The binder covers a mostly helical surface of a histidine-containing phosphotransfer protein from Rhynchospora, where hydrophobic side chains lie among polar and charged ones beside a short loop. It is a 76-residue minibinder that meets this surface with two helices. All structures and binding effects described here are computed, and none has been measured.

Target sequence: MEQMLKKYNGMKAALFHEGFLDETFKKLEGMRDDKNPEFPFEMLSIFLMNATTMLPDLRRAVTPSTEDVSRADALVHDIKGICLSIGAMRIKNVAETFRLYFLANNIKGCIATAHQLMDEYSLFKQRIVSLMKLSEKIVSAGGKLT

Starting binder sequence: MAESSEEIEERIEDLEGMLHGFQLFLEKYEDWLEELNNGDDNDPDEKEKAKKVIAKLRKIEAEAKEEIAKLAKAAR

Here is the predicted structure of the unmutated complex.
Amino acid sequence: MEQMLKKYNGMKAALFHEGFLDETFKKLEGMRDDKNPEFPFEMLSIFLMNATTMLPDLRRAVTPSTEDVSRADALVHDIKGICLSIGAMRIKNVAETFRLYFLANNIKGCIATAHQLMDEYSLFKQRIVSLMKLSEKIVSAGGKLT
Amino acid sequence: MAESSEEIEERIEDLEGMLHGFQLFLEKYEDWLEELNNGDDNDPDEKEKAKKVIAKLRKIEAEAKEEIAKLAKAAR
Repeated sequence: MEQMLKKYNGMKAALFHEGFLDETFKKLEGMRDDKNPEFPFEMLSIFLMNATTMLPDLRRAVTPSTEDVSRADALVHDIKGICLSIGAMRIKNVAETFRLYFLANNIKGCIATAHQLMDEYSLFKQRIVSLMKLSEKIVSAGGKLT
Repeated sequence: MAESSEEIEERIEDLEGMLHGFQLFLEKYEDWLEELNNGDDNDPDEKEKAKKVIAKLRKIEAEAKEEIAKLAKAAR
């Protein structure tokens, strides 16, 4: 048990240090209570569920045969919103860069940044799924997450 | 030190973005709860979980709206 908790806390500390999560997520962790003991993980889960429907549409919008940069901008706006809600700082920063290119009418920059956003999401998802799997093992073994 | 008007506007924009994200989360949870209510009620624990999350998200939504209103007044 102690080794799993140490690994979990180390993984979470690394996520904050590397900018995958920011102080907004710490606020969500503080909202955990007896009625919603898993609230921060529920927020991460709903974030991943929302992104599952958005990212395929974003990829389609920046694919040459189905290109629609205005649609891509609308999707990136929604992705930025859910990133702000959970504290996904790295993805949010890429979304802001996309918006700057969009306002400058720089289509090439929009497309490149949309792909960068997809890459950042893939990294984020990998790290978050690993953290969530470890948290499930700890809770199943009777541990308490901090 | 007092925040500049521009710093306050940036905080408002961030809060509005965050609020938008939570509203998207609420939509998903409300759709899920509606599906549970329209189907056979084989898992009342899932309905109760969804209601508790929706309640907390609505509280977050209300607090964000209140903070935005306060900041808008402070921006002069």

Each step makes substitutions in the running best, initially the starting binder, and is compared with it.

## Step 1: G21L and K56H

The binder's Gly21, in helix 1, only grazes target Gly81, Ile82 and Ser85. Its Lys56, in helix 2, forms a salt bridge with target Asp33, hydrogen-bonds to the Met31 backbone and rests against Asn36 and Phe39. Replacing both is predicted to be very harmful. The variant has no reliable placement on the target. Leucine may not fit where glycine sat, and histidine lacks lysine's reach and dependable charge, but the effects cannot be separated.

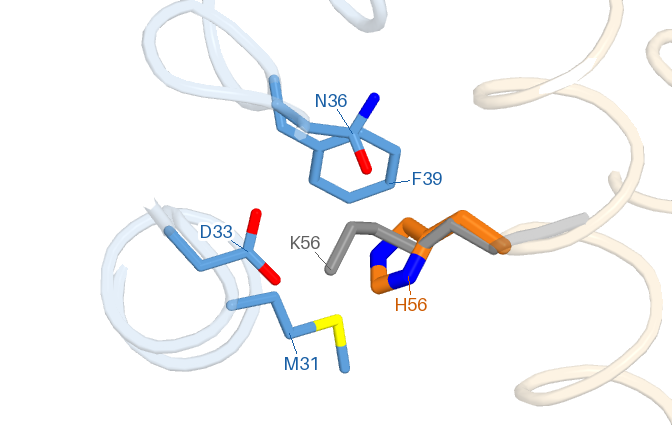
K56H laid onto the earlier pose near target Met31, Asp33, Asn36 and Phe39, with the old side chain gray, the new one orange and target residues blue. In every panel, a dashed line is a polar contact in that particular model; the discussion ignores those that don't recur across predictions.

## Step 2: F22Y

The binder's Phe22 lies against target Leu28 and Ser85 and makes a backbone hydrogen bond with that serine. Tyrosine comes out behind in the prediction. It keeps the Ser85 contacts but loses Leu28, perhaps because the added hydroxyl makes the ring harder to accommodate there.

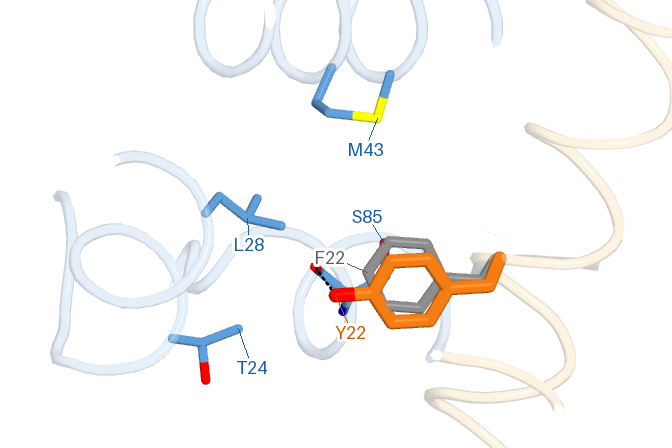
F22Y with target Thr24, Leu28, Met43 and Ser85.

## Step 3: L24H and V53H

On the binder, Leu24 contacts target Asp78 and Ile82, while Val53 just brushes target Asn36, Glu42 and Met43. The double histidine variant falls far behind in the prediction. Its position on the target is uncertain, so no new contacts can be assigned. Polar rings may suit one or both sites less well than aliphatic side chains.

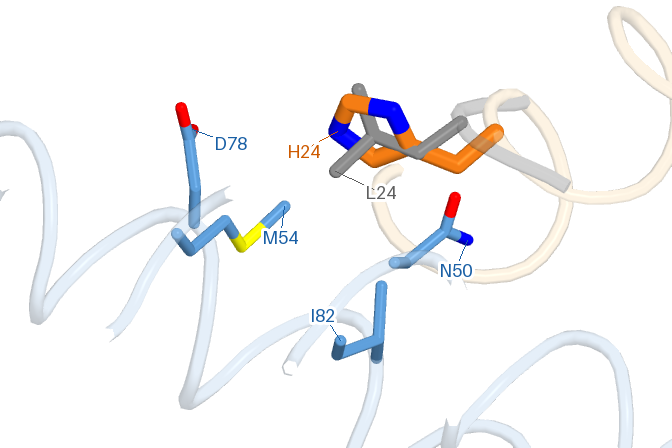
L24H with target Asn50, Met54, Asp78 and Ile82.

## Step 4: L24F and K56E

These substitutions replace the binder's leucine against target Asp78 and Ile82 and its lysine paired with target Asp33. Together they are predicted to do great harm, and no dependable complex emerges. Glutamate would put a negative charge beside Asp33, a plausible cause, although the bulkier phenylalanine may contribute.

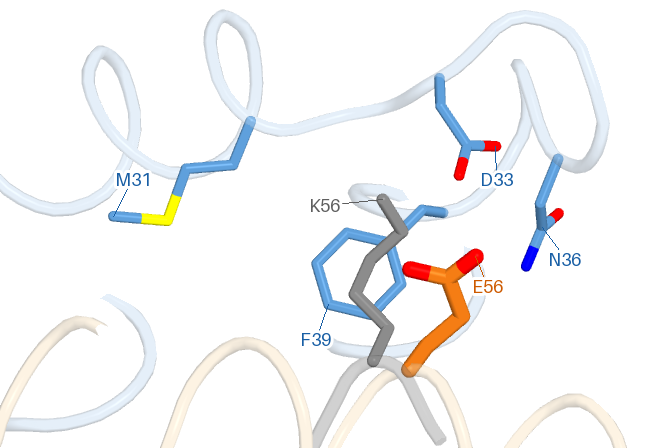
K56E with target Met31, Asp33, Asn36 and Phe39.

## Step 5: F25L and I60E

The binder's Phe25 sits among target Ile46, Phe47, Ile82, Ser85 and Ile86, and its Ile60 leans on target Met31 and Phe39. This pair of substitutions comes out far behind in the prediction, with no well-defined binding mode. Both helices probably lose hydrophobic support, since leucine fills less space than phenylalanine and glutamate brings charge to a greasy patch.

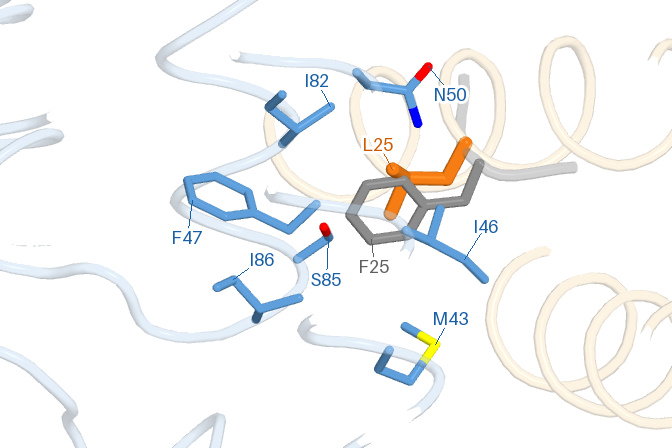
F25L with target Met43, Ile46, Phe47, Asn50, Ile82, Ser85 and Ile86.

## Step 6: H20E

The binder's His20 rests on target Asp78 and hydrogen-bonds to it. Glutamate alone is predicted to be very harmful. It bonds to target His77 instead, while binder Leu24 leaves Asp78 and binder Met18 and Phe22 lose their backbone hydrogen bonds with target Ser85. Repulsion from Asp78 may displace this stretch of helix 1.

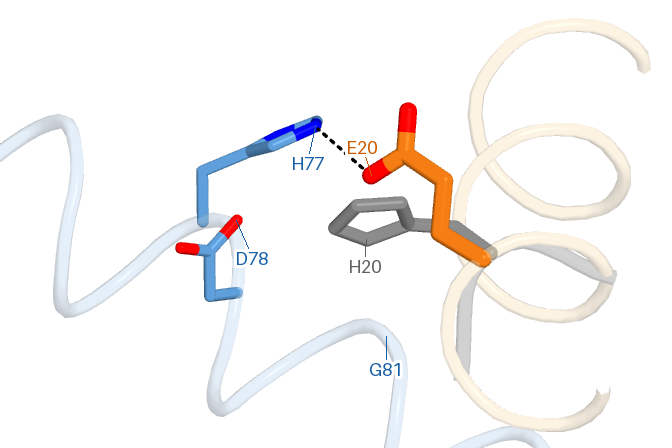
H20E with target His77, Asp78 and Gly81.

## Step 7: G21E and F25Y

The binder's Gly21 lies close to target Gly81, Ile82 and Ser85, and its Phe25 occupies the pocket around target Ile46 and Phe47. The prediction puts this variant far behind and leaves its placement unresolved. Either substitution could be responsible: glutamate adds bulk and charge at a close approach, and tyrosine brings a hydroxyl into largely nonpolar surroundings.

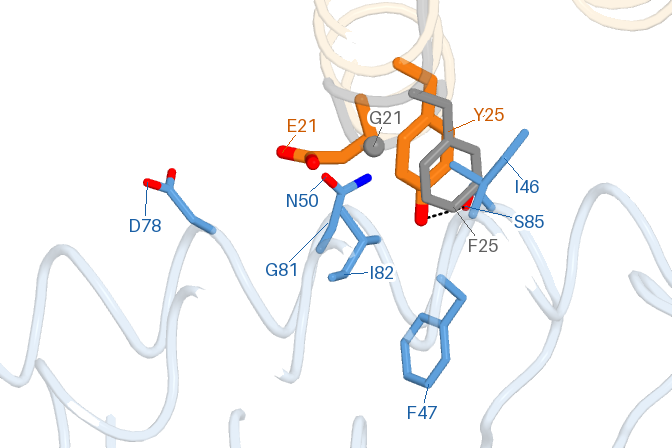
F25Y and G21E with target Ile46, Phe47, Asn50, Asp78, Gly81, Ile82 and Ser85.

## Step 8: G21K and F22N

Here the binder's glycine facing target Gly81 changes along with the ring that touches target Leu28 and Ser85. The predicted effect is severely harmful, and the variant cannot be positioned with confidence. Lysine may crowd the target helix, though the loss of the ring could also matter.

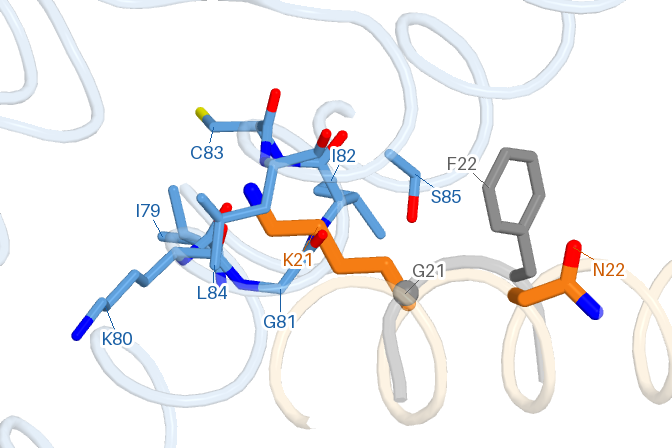
F22N and G21K laid onto the earlier pose, with target residues Ile79 through Ser85.

## Step 9: H20S and F25H

The binder gives up the histidine bonded to target Asp78 and the phenylalanine among target Ile46, Phe47 and Ile82. It comes out far behind in the prediction. Binder Ser20 finds no lasting partner. His25 keeps those hydrophobic neighbours and hydrogen-bonds to target Asn50 and Ser85, but it loses Ile86, and the backbone bonds from binder Met18 and Phe22 to Ser85 disappear. The new polar contacts apparently do not make up for what is lost.

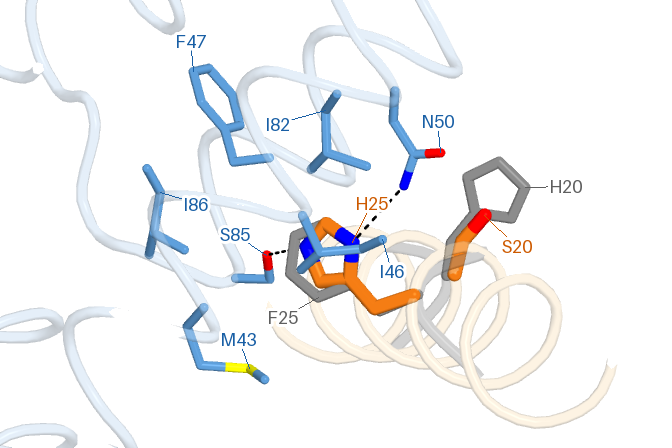
F25H and H20S with target Met43, Ile46, Phe47, Asn50, Ile82, Ser85 and Ile86.

## Step 10: L24A and K56R

The binder's Leu24, against target Asp78 and Ile82, is shortened, and its Lys56, bridged to target Asp33, becomes arginine. The combination is predicted to be very harmful and yields no trustworthy arrangement. Keeping the positive charge is not enough here. Alanine may leave a gap, or arginine's broad tip may fit the target loop poorly.

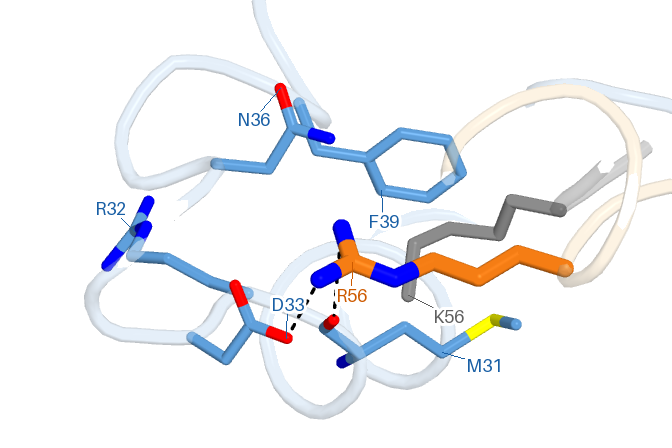
K56R with target Met31, Arg32, Asp33, Asn36 and Phe39.

## Step 11: H20K and G21N

The binder's His20 bonds to target Asp78, and the adjacent Gly21 skims target Gly81, Ile82 and Ser85. Changing both leaves the design far behind in the prediction, without a credible docking position. Lysine could in principle pair with Asp78, so suspicion falls on asparagine. Every Gly21 replacement so far fares badly, although each comes with a second substitution.

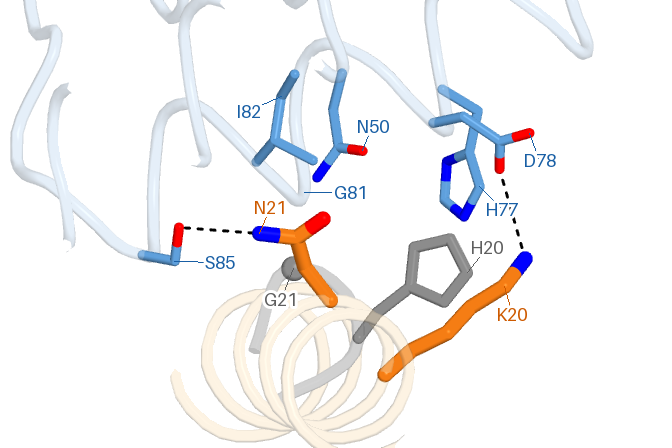
G21N and H20K with target Asn50, His77, Asp78, Gly81, Ile82 and Ser85.

## Step 12: I60L

The binder's Ile60 touches target Met31 and Phe39. Leucine is predicted to be helpful, and this variant becomes the running best. Leu60 keeps both contacts and also reaches target Leu28, which binder Phe22 releases. Binder Lys56 now lies against target Met31, and binder Glu63 forms a salt bridge with target Lys27. Leucine branches farther from the backbone, which probably lets it fill this patch better.

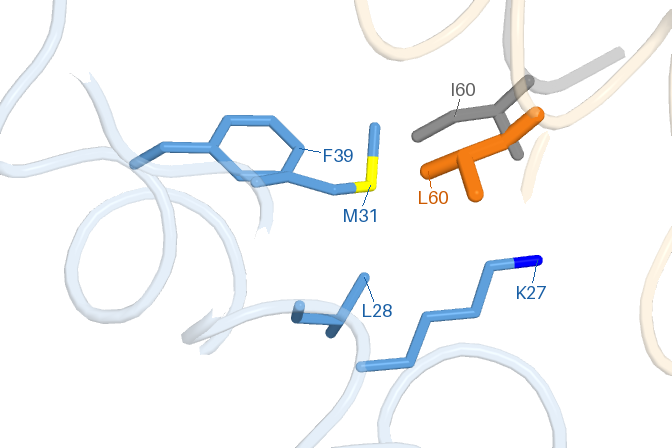
I60L with target Lys27, Leu28, Met31 and Phe39.

## Step 13: L60V

The binder's Leu60 spans target Leu28, Met31 and Phe39. With valine, the design comes out behind in the prediction. Only the Met31 contact survives at this position, although binder Lys49 gains a salt bridge with target Glu38. Valine appears too short for the patch, and leucine stays.

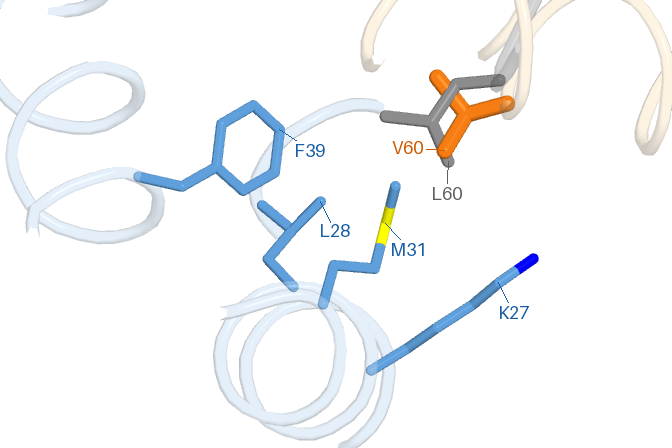
L60V with target Lys27, Leu28, Met31 and Phe39.

## Step 14: F22N and V53K

In the running best, binder Phe22 contacts target Ser85 and makes a backbone hydrogen bond with it, while binder Val53 touches target Glu42. The substitutions are predicted to be harmless but bring no clear gain, and are not carried forward.

Asn22 preserves the backbone bond. Lys53 touches target Asn36 and forms salt bridges with Glu38 and Glu42, while binder Leu24 and Lys28 lose contact with target Asp78 and Asn50, respectively. Gains and losses may cancel. Tolerance of Asn22 also points toward G21K as the trouble in step 8, though the backgrounds differ.

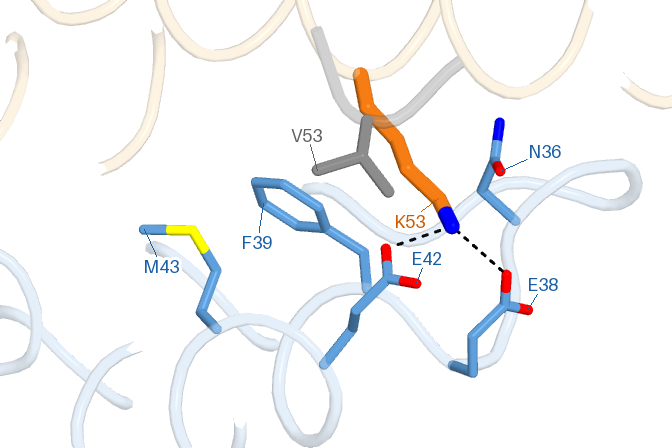
V53K with target Asn36, Glu38, Phe39, Glu42 and Met43.

## Step 15: E27S and K28Q

The binder's Glu27 has no persistent target contact, and its Lys28 lies along target Ile46 and Asn50. This variant comes out ahead in the prediction and becomes the running best.

Binder Ser27 also stays clear of the target, while Gln28 keeps Ile46 and hydrogen-bonds to Asn50. A neutral amide plausibly suits that uncharged spot, but neither substitution is tested alone. Binder Asp14 gains a salt bridge with target Lys80, binder Val53 meets target Phe39, and binder Lys56 bonds to target Asn36. Meanwhile, binder His20 loses its bond to target Asp78 and binder Leu24 slips off Asp78 and Ile82, so those contacts seem dispensable here.

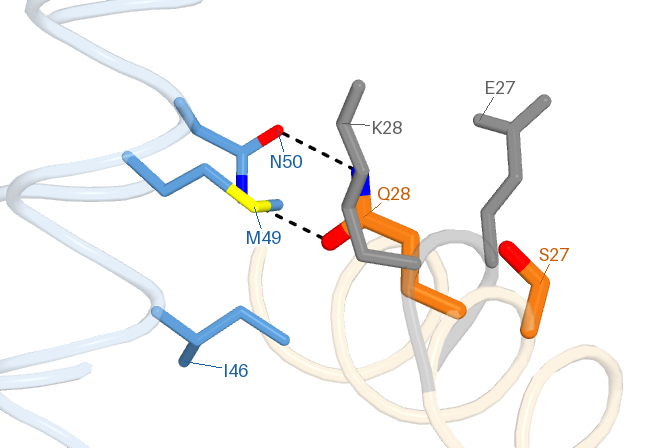
K28Q and E27S with target Ile46, Met49 and Asn50.

## Step 16: Y29F

The binder's Tyr29 rests on target Ile46 and hydrogen-bonds to Glu42. Removing its hydroxyl is predicted to be neutral, so tyrosine is retained. Phe29 keeps Ile46, and binder Phe22 and Phe25 pick up target Met43. The lost bond may be worth little, or the extra packing may offset it.

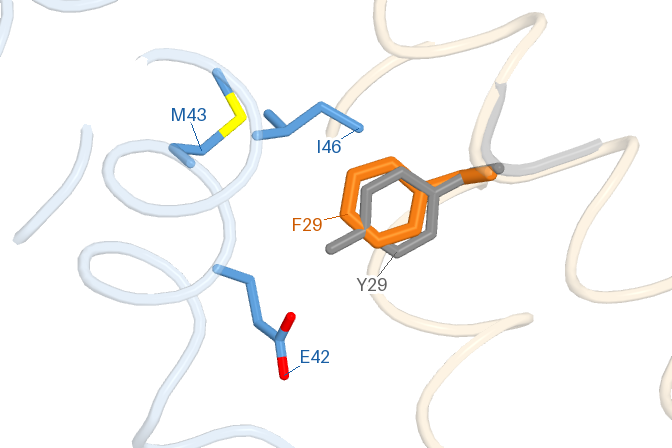
Y29F with target Glu42, Met43 and Ile46.

## Step 17: L24F and F25A

The binder's Leu24 now only skirts target Asn50, Met54 and Ile82, while its Phe25 sits against target Ile46, Phe47 and Ile82. Shifting the ring by one position is predicted to be very harmful. Phe24 reaches just Asn50, Ala25 keeps only Ile46, and binder Met18 and Phe22 lose their backbone bonds to target Ser85. The likely cause is an emptied pocket that the neighbouring ring cannot fill.

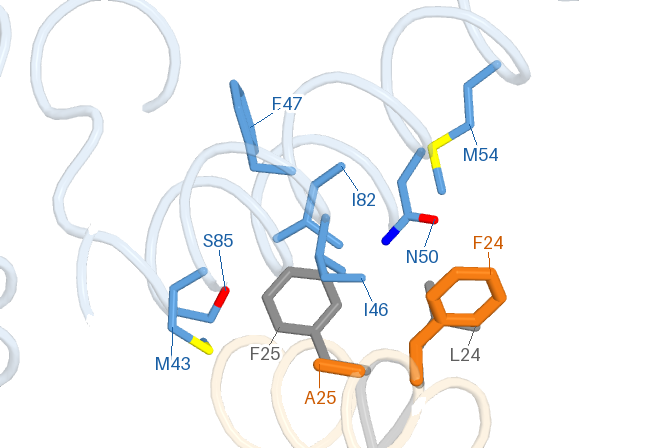
F25A and L24F with target Met43, Ile46, Phe47, Asn50, Met54, Ile82 and Ser85.

## What the target wants

The best design overall is that of step 15, which carries E27S, K28Q and I60L. It comes out ahead of the start in the prediction, and its interface is modelled with confidence.

Final binder sequence: MAESSEEIEERIEDLEGMLHGFQLFLSQYEDWLEELNNGDDNDPDEKEKAKKVIAKLRKLEAEAKEEIAKLAKAAR

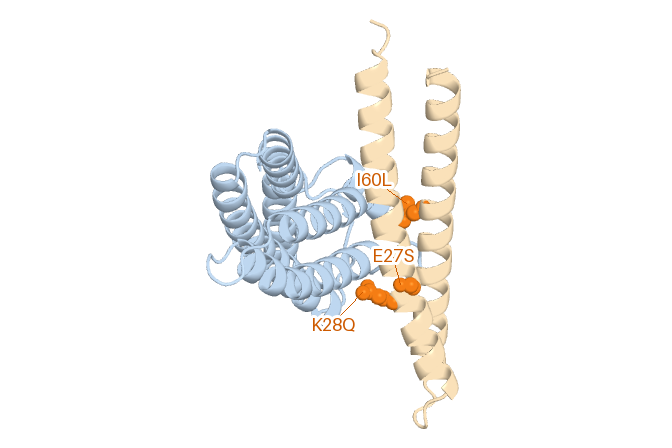
The final complex, with the target pale blue, the binder pale orange and side chains that differ from the start as orange spheres.

The predictions favor a hydrophobic anchor on each binder helix. Phe25 fills the pocket at target Ile46, Phe47 and Ile82, and every replacement fares badly, though none is made alone. At binder position 60, single substitutions favor leucine over isoleucine or valine for covering target Leu28, Met31 and Phe39. Binder Met18 and Leu57 add packing against target Leu84 and Met43, respectively.

Around these anchors, the favored design keeps binder Lys56 paired with target Asp33, a neutral Gln28 bonded to target Asn50, and backbone bonds from Met18 and Phe22 to target Ser85. Binder Asp14 and Glu63 pair with target Lys80 and Lys27, although Asp14 also lies near the like-charged Glu96 of the target. Binder position 29 accepts tyrosine or phenylalanine, and Asn22 with Lys53 is tolerated.

The predictions argue most directly against glutamate at binder position 20, tyrosine at 22 and valine at 60. On the weaker evidence of paired substitutions, they also favor leaving the binder's Gly21, Leu24 and Lys56 unchanged and keeping polar or charged groups out of both hydrophobic anchors.